# Interface changes in a minibinder against an MmcQ/YjbR family protein

The target was an MmcQ/YjbR family DNA-binding protein from Actinomycetota.

Target sequence: MDDQSTSMRTVAQVGAYALTLPGGYLTYPFDSTTAAYKVAGKIFVLASDAGTTVSLKCDPYWGRTLRHEHPSITPGYHLNKQHWITVDLTLGFAAGGPSALSDDLVADLVDQSHTLVVAGLSRRARAALGARPDPGTAPHPTG

Starting binder sequence: SLEEVKRELKEILEEIKKTGKVDMERLNKVLETQPDFKDLVGDSKDPKEIESMIEMYLKKKFGQ

The predicted pose of the binder on its target:
Amino acid sequence: MDDQSTSMRTVAQVGAYALTLPGGYLTYPFDSTTAAYKVAGKIFVLASDAGTTVSLKCDPYWGRTLRHEHPSITPGYHLNKQHWITVDLTLGFAAGGPSALSDDLVADLVDQSHTLVVAGLSRRARAALGARPDPGTAPHPTG
Amino acid sequence: SLEEVKRELKEILEEIKKTGKVDMERLNKVLETQPDFKDLVGDSKDPKEIESMIEMYLKKKFGQ
Repeated sequence: MDDQSTSMRTVAQVGAYALTLPGGYLTYPFDSTTAAYKVAGKIFVLASDAGTTVSLKCDPYWGRTLRHEHPSITPGYHLNKQHWITVDLTLGFAAGGPSALSDDLVADLVDQSHTLVVAGLSRRARAALGARPDPGTAPHPTG
Repeated sequence: SLEEVKRELKEILEEIKKTGKVDMERLNKVLETQPDFKDLVGDSKDPKEIESMIEMYLKKKFGQ
């Protein structure tokens, strides 16, 4: 069966998903191999050099809940911990039981990060994103 | 210039290591010219958090 669902188990897969979101684009903000995915000049996904973690903007209340439920989710490493979480994809998908990450959860976290960044933009910048056509052939929307 | 940014961040970092305090006025001047770093620092005022961010930025941006 040709599965069109989005897998979110690797940094590369998370990055590919980030590029499907409105106005998403890839940069390397430190002149290094560290990938950052932005919308309107603001980062909403930051990939680790090791390729095992992503850092995402997160509501502080939900961030505390997520970290309580998932050992693979920690306060943003080298980031403003009030506003960022770090997700260890390798640890999280290897976990058993209710502590395990799922593709849907990771996609929801990327979506939330994008939404939070967009909500912080000016009304004009948000309107410009809403007028933008699809940035290309998108992967199948999450269902 | 990038050389001035590097020097300023190193000096701010050394002051944090010596005193445990951040000169926020000096840091904010640097952040105004470094939008990606400013985005990541956000509204943080925690000296240990800022120390870690500066170390990361110096390492990744300047090879320090």

All structures and effects on binding described here came from a predictive model, not from experiments.

(1) N28L, in helix 2 of the starting binder, gave a large predicted loss. N28 had no stable contact with the target, yet the mutant could not be placed reliably, so the contacts did not explain the result. The starting design remained the parent, the best design so far.

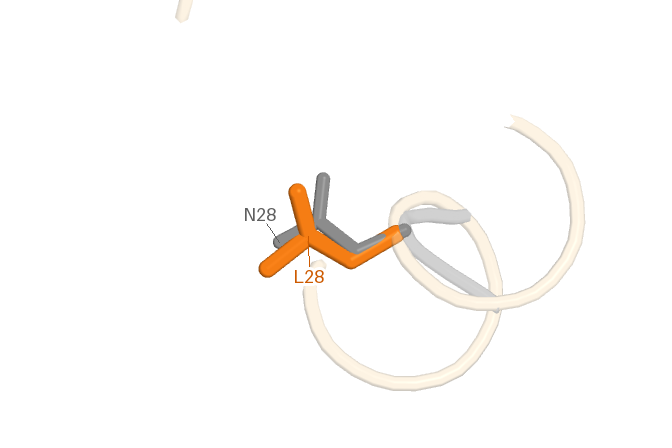
N28L overlaid on the parent's pose, with the old side chain gray and the new one orange; target residues, blue in other close-ups, are too distant to appear. Each close-up shows one of several predicted models, with close polar atoms joined by dashes; the discussion ignores those that don't recur across predictions.

(2) V41I+E49F+M56I was a much poorer predicted binder than the parent. V41 had made a backbone hydrogen bond to target N80, E49 had packed against target N80 and K81 and hydrogen-bonded to the K81 backbone, and M56 had touched target F30 and H78. No dependable complex emerged. Phenylalanine cannot supply the glutamate's hydrogen bond, which may have contributed.

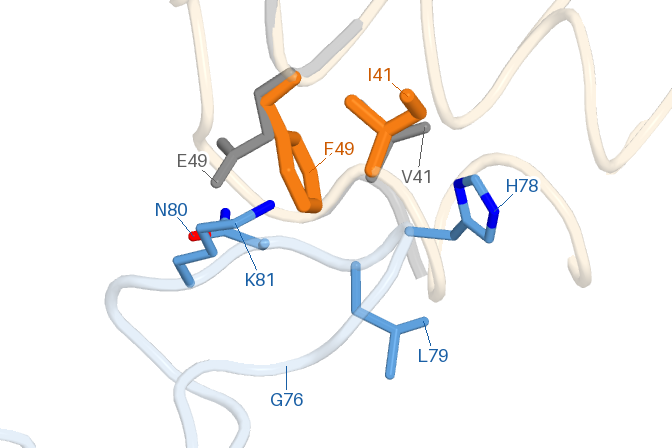
E49F and V41I overlaid on the parent's pose, near target H78, L79, N80 and K81.

(3) The calculation strongly disfavored L40E+S52K+M53L. In the parent, L40 sat among target F30, I43, L79 and W84, S52 hydrogen-bonded to target H78, and M53 lay against target L79 and N80. The mutant's binding mode was uncertain. Placing a carboxylate in the hydrophobic pocket was a plausible cause, although no change was isolated.

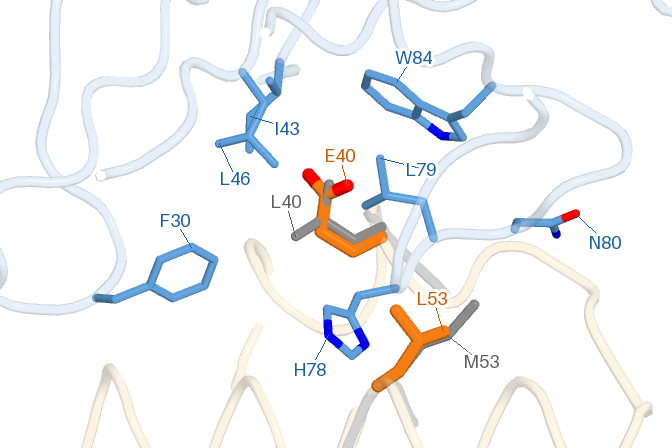
L40E and M53L superimposed on the parent's pose, with target F30, I43, H78, L79 and W84.

(4) L40N+M53Y was predicted to be severely damaging. It put a polar amide where leucine had filled the target's pocket, and a rigid ring where flexible methionine had met target L79 and N80. Either could have accounted for the lack of a well-defined complex.

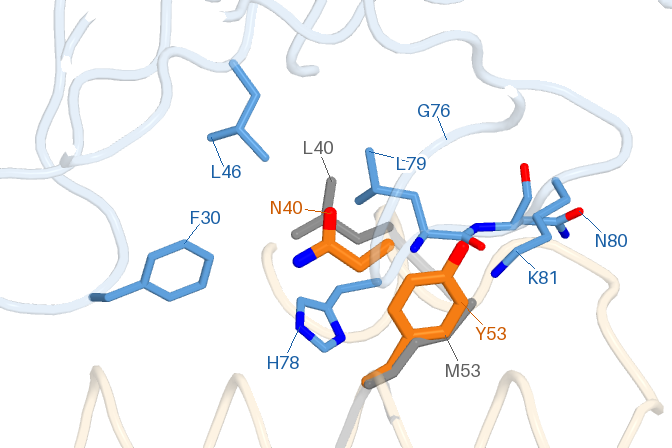
L40N and M53Y overlaid on the parent's pose, beside target F30, L46, H78, L79 and N80.

(5) Q34E produced a large predicted gain and became the parent. Neither side chain at this binder loop position touched the target consistently. Elsewhere, binder D36 gained packing with target F30, L40 exchanged target I43 for L46, M53 exchanged target N80 for H78, and M56 lost target F30. The effect was presumably indirect, and these shifts did not clearly explain its size.

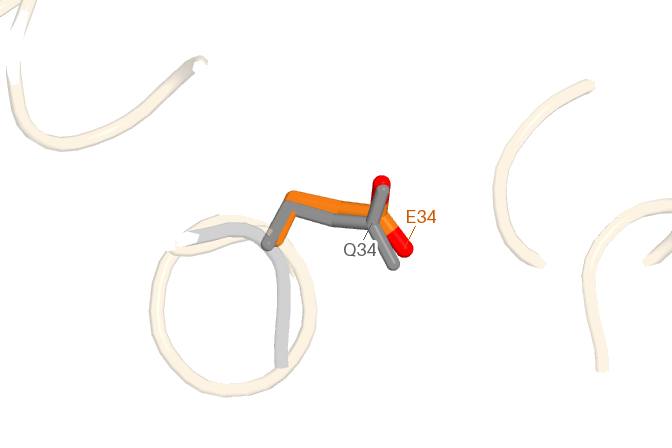
Q34E, with no target residue near enough to be shown.

(6) A large predicted loss followed from E49S+M53T. In helix 4, E49 had spanned target L79, N80 and K81, hydrogen-bonding to the K81 backbone, while M53 rested on target H78 and L79. Both replacements only grazed this target loop, and binder S52 lost its backbone hydrogen bond to target H78. The shorter side chains probably lacked the necessary reach.

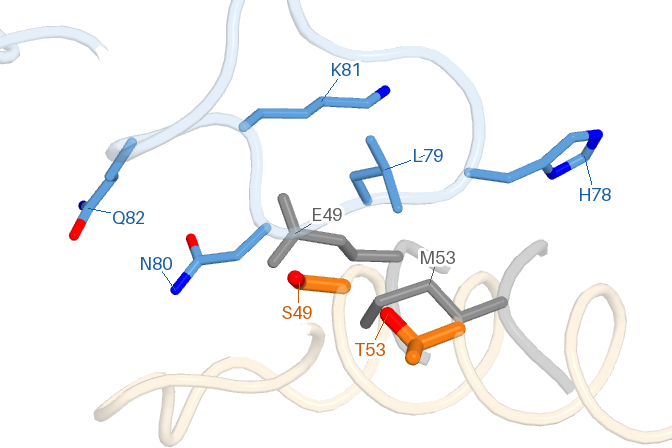
E49S and M53T beside target H78, L79, N80 and K81.

(7) D39W+V41Q+K61L was heavily disfavored by the calculation. D39 had packed against target K42, hydrogen-bonded to the backbone of target I43 and formed a salt bridge with target K57. V41 had made a backbone hydrogen bond to target N80, and K61 had engaged target P29 and F30. The mutant found no convincing placement, perhaps because tryptophan and leucine could not reproduce the polar contacts.

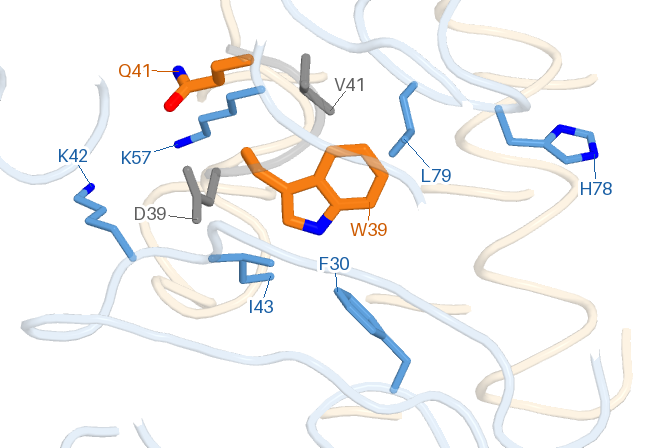
D39W and V41Q superimposed on the parent's pose, near target K42, I43, K57 and L79.

(8) G42K+M56W was a better predicted binder, and both changes were carried forward. Whereas M56 had packed only against target H78, W56 covered target F30, L46 and H78. Binder K42 came close to the like charge of target K57, replacing a glycine that had brushed target N80. Binder D43 and S44 took over from V41 in hydrogen-bonding to target N80, L40 returned from target L46 to I43, and D39 lost its salt bridge. The broad indole ring seemed the likelier source of the gain, but it was not tested alone.

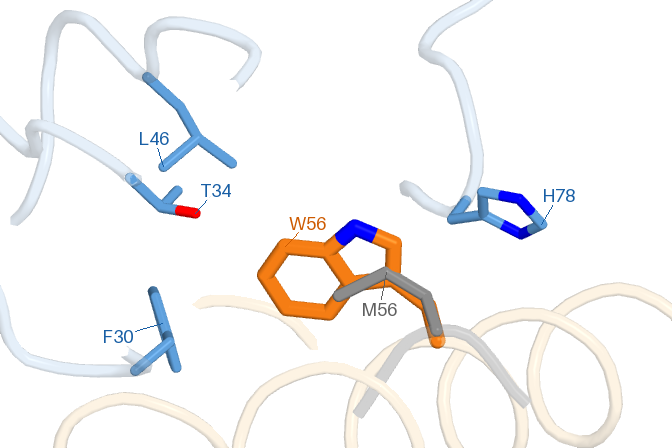
M56W among target F30, T34, L46 and H78.

(9) N28L+D39Q+K59E was predicted to be advantageous and became the parent. Q39 kept the packing with target K42 and the hydrogen bond to the target I43 backbone, and its longer side chain also packed against that isoleucine. Positions 28 and 59 made no lasting target contact before or after. Binder W56 gained target T34, binder K42 no longer lay close to target K57, and K60 lost a salt bridge to target D49. No single change could be credited, but N28L, damaging alone in the starting design, was accommodated in this context.

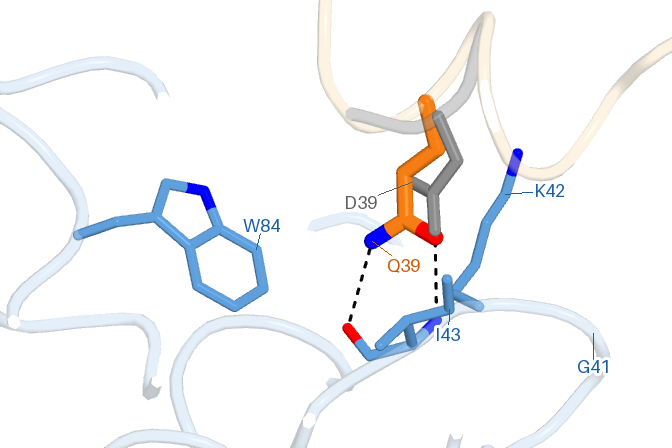
D39Q beside target G41, K42, I43 and W84.

(10) K61R was predicted to be tolerated, with no clear gain, and was not retained. Arginine preserved the packing against target F30 but lost the lysine's hydrogen bond to the backbone of target P29, suggesting that this bond mattered little.

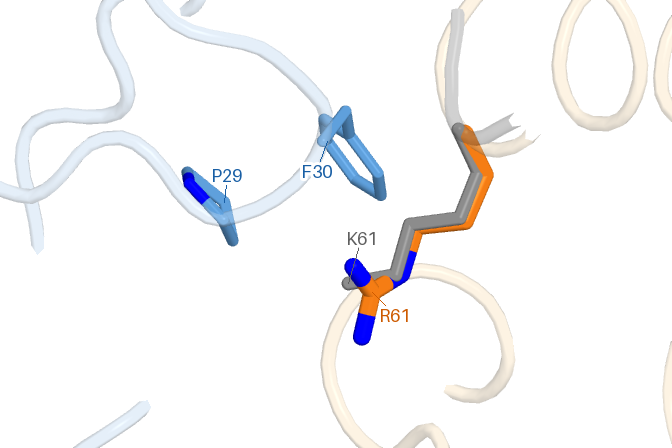
K61R next to target P29 and F30.

(11) D36F+K60M was a far poorer predicted binder. D36 had formed a salt bridge with target K38 and packed against target P29 and F30, while K60 had paired with target D31 and also lain on F30. Neither nonpolar replacement could form a salt bridge, which may explain why no reliable complex was obtained.

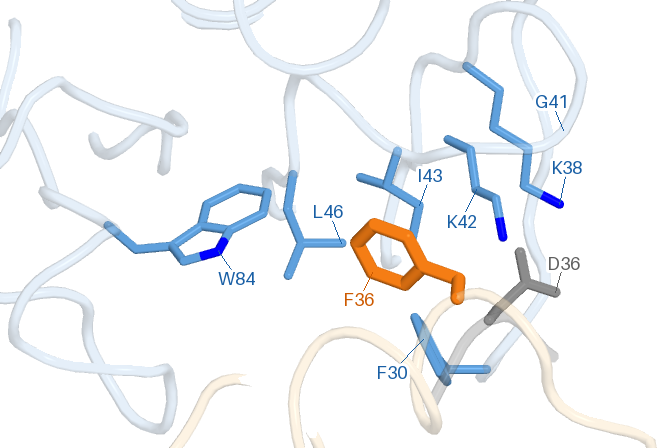
D36F overlaid on the parent's pose, near target F30, K38, K42 and I43.

(12) L40A caused a large predicted loss. The leucine had contacted target F30, I43, L79 and W84, and without it the binder had no well-determined position. Alanine is nonpolar but small, so the result suggested that this pocket needed to be filled, beyond simply being kept free of polar groups.

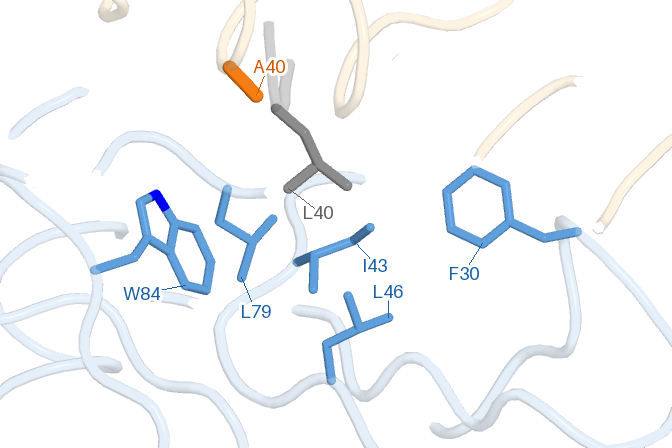
L40A superimposed on the parent's pose, among target F30, I43, L46, L79 and W84.

(13) S44N+E49H was predicted to be highly damaging. S44 had hydrogen-bonded to target N80, whereas N44 only skimmed target L79 and N80. H49 still packed against target K81 but lost the hydrogen bond to its backbone and the packing with target L79 and N80. Binder W56 also lost target T34. A looser hold on the target's N80 loop was the probable cause.

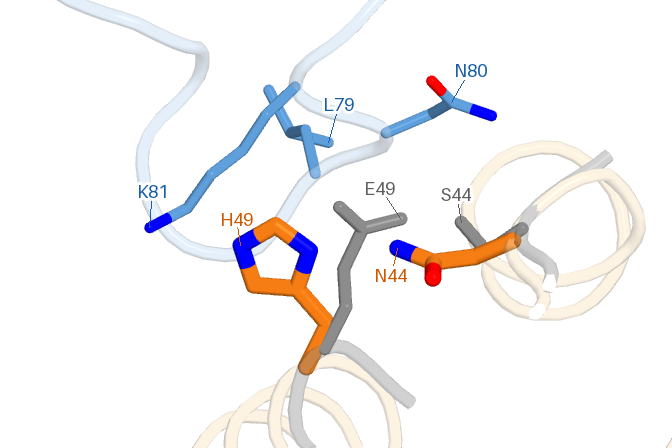
E49H and S44N beside target L79, N80 and K81.

(14) Q39Y was about neutral in the calculation, and the parent was kept. Like glutamine, tyrosine packed against target K42 and I43 and hydrogen-bonded to the I43 backbone. The site apparently had room for a ring when these contacts were preserved.

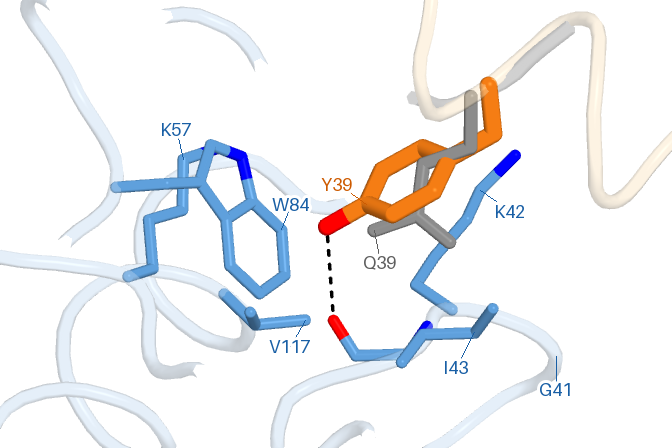
Q39Y with target K42, I43, K57, W84 and V117.

(15) The calculation disfavored K60N. Asparagine touched target F30 and D31, but the lysine's salt bridge to D31 was gone. The predicted loss was therefore consistent with a role for positive charge at this position.

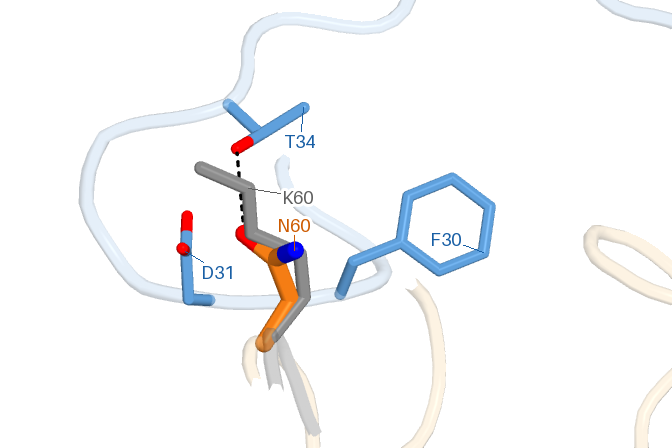
K60N near target F30, D31 and T34.

(16) Q39V led to a large predicted loss. Valine still met target K42 but lost both the packing with target I43 and the hydrogen bond to its backbone. Aspartate, glutamine and tyrosine had all made that bond, so its absence was a likely cause.

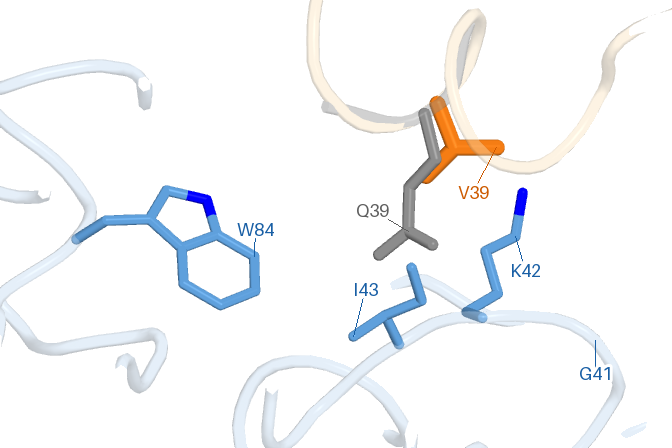
Q39V beside target G41, K42, I43 and W84.

The best design overall was mutant 9, which carried N28L+Q34E+D39Q+G42K+M56W+K59E relative to the start. It was a far better predicted binder than the starting design, and its interface was modelled with confidence.

Final binder sequence: SLEEVKRELKEILEEIKKTGKVDMERLLKVLETEPDFKQLVKDSKDPKEIESMIEWYLEKKFGQ

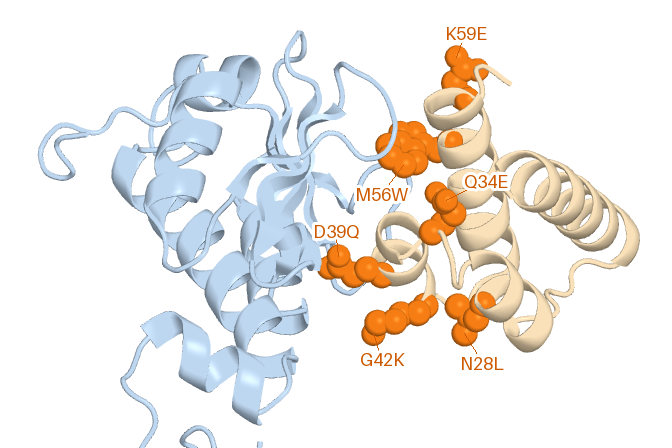
The final complex, with the target pale blue, the binder pale orange and the side chains that differ from the start shown as orange spheres.

Overall, the predictions favored a binder that presented a hydrophobic center from helices 3 and 4. Leucine at position 40 filled the pocket formed by target F30, I43, L79 and W84. Beside it, a large aromatic side chain at 56, introduced with a second change, spanned target F30, T34, L46 and H78, supported by binder M53 and Y57.

Around that center, the preferred designs had an acid at 36 facing target K38, a lysine at 60 facing target D31, and a side chain at 39 able to hydrogen-bond to the target I43 backbone. Binder S44, E49 and S52 held the target loop from H78 to K81 through hydrogen bonds. The evidence for positions 36, 44, 49, 52 and 53 came only from combined changes. Glutamate at binder position 34 was strongly favored despite making no stable contact. The predictions argued against a small or polar residue at 40, valine at 39, removal of the flanking salt bridges, and shortening positions 49 and 53 together.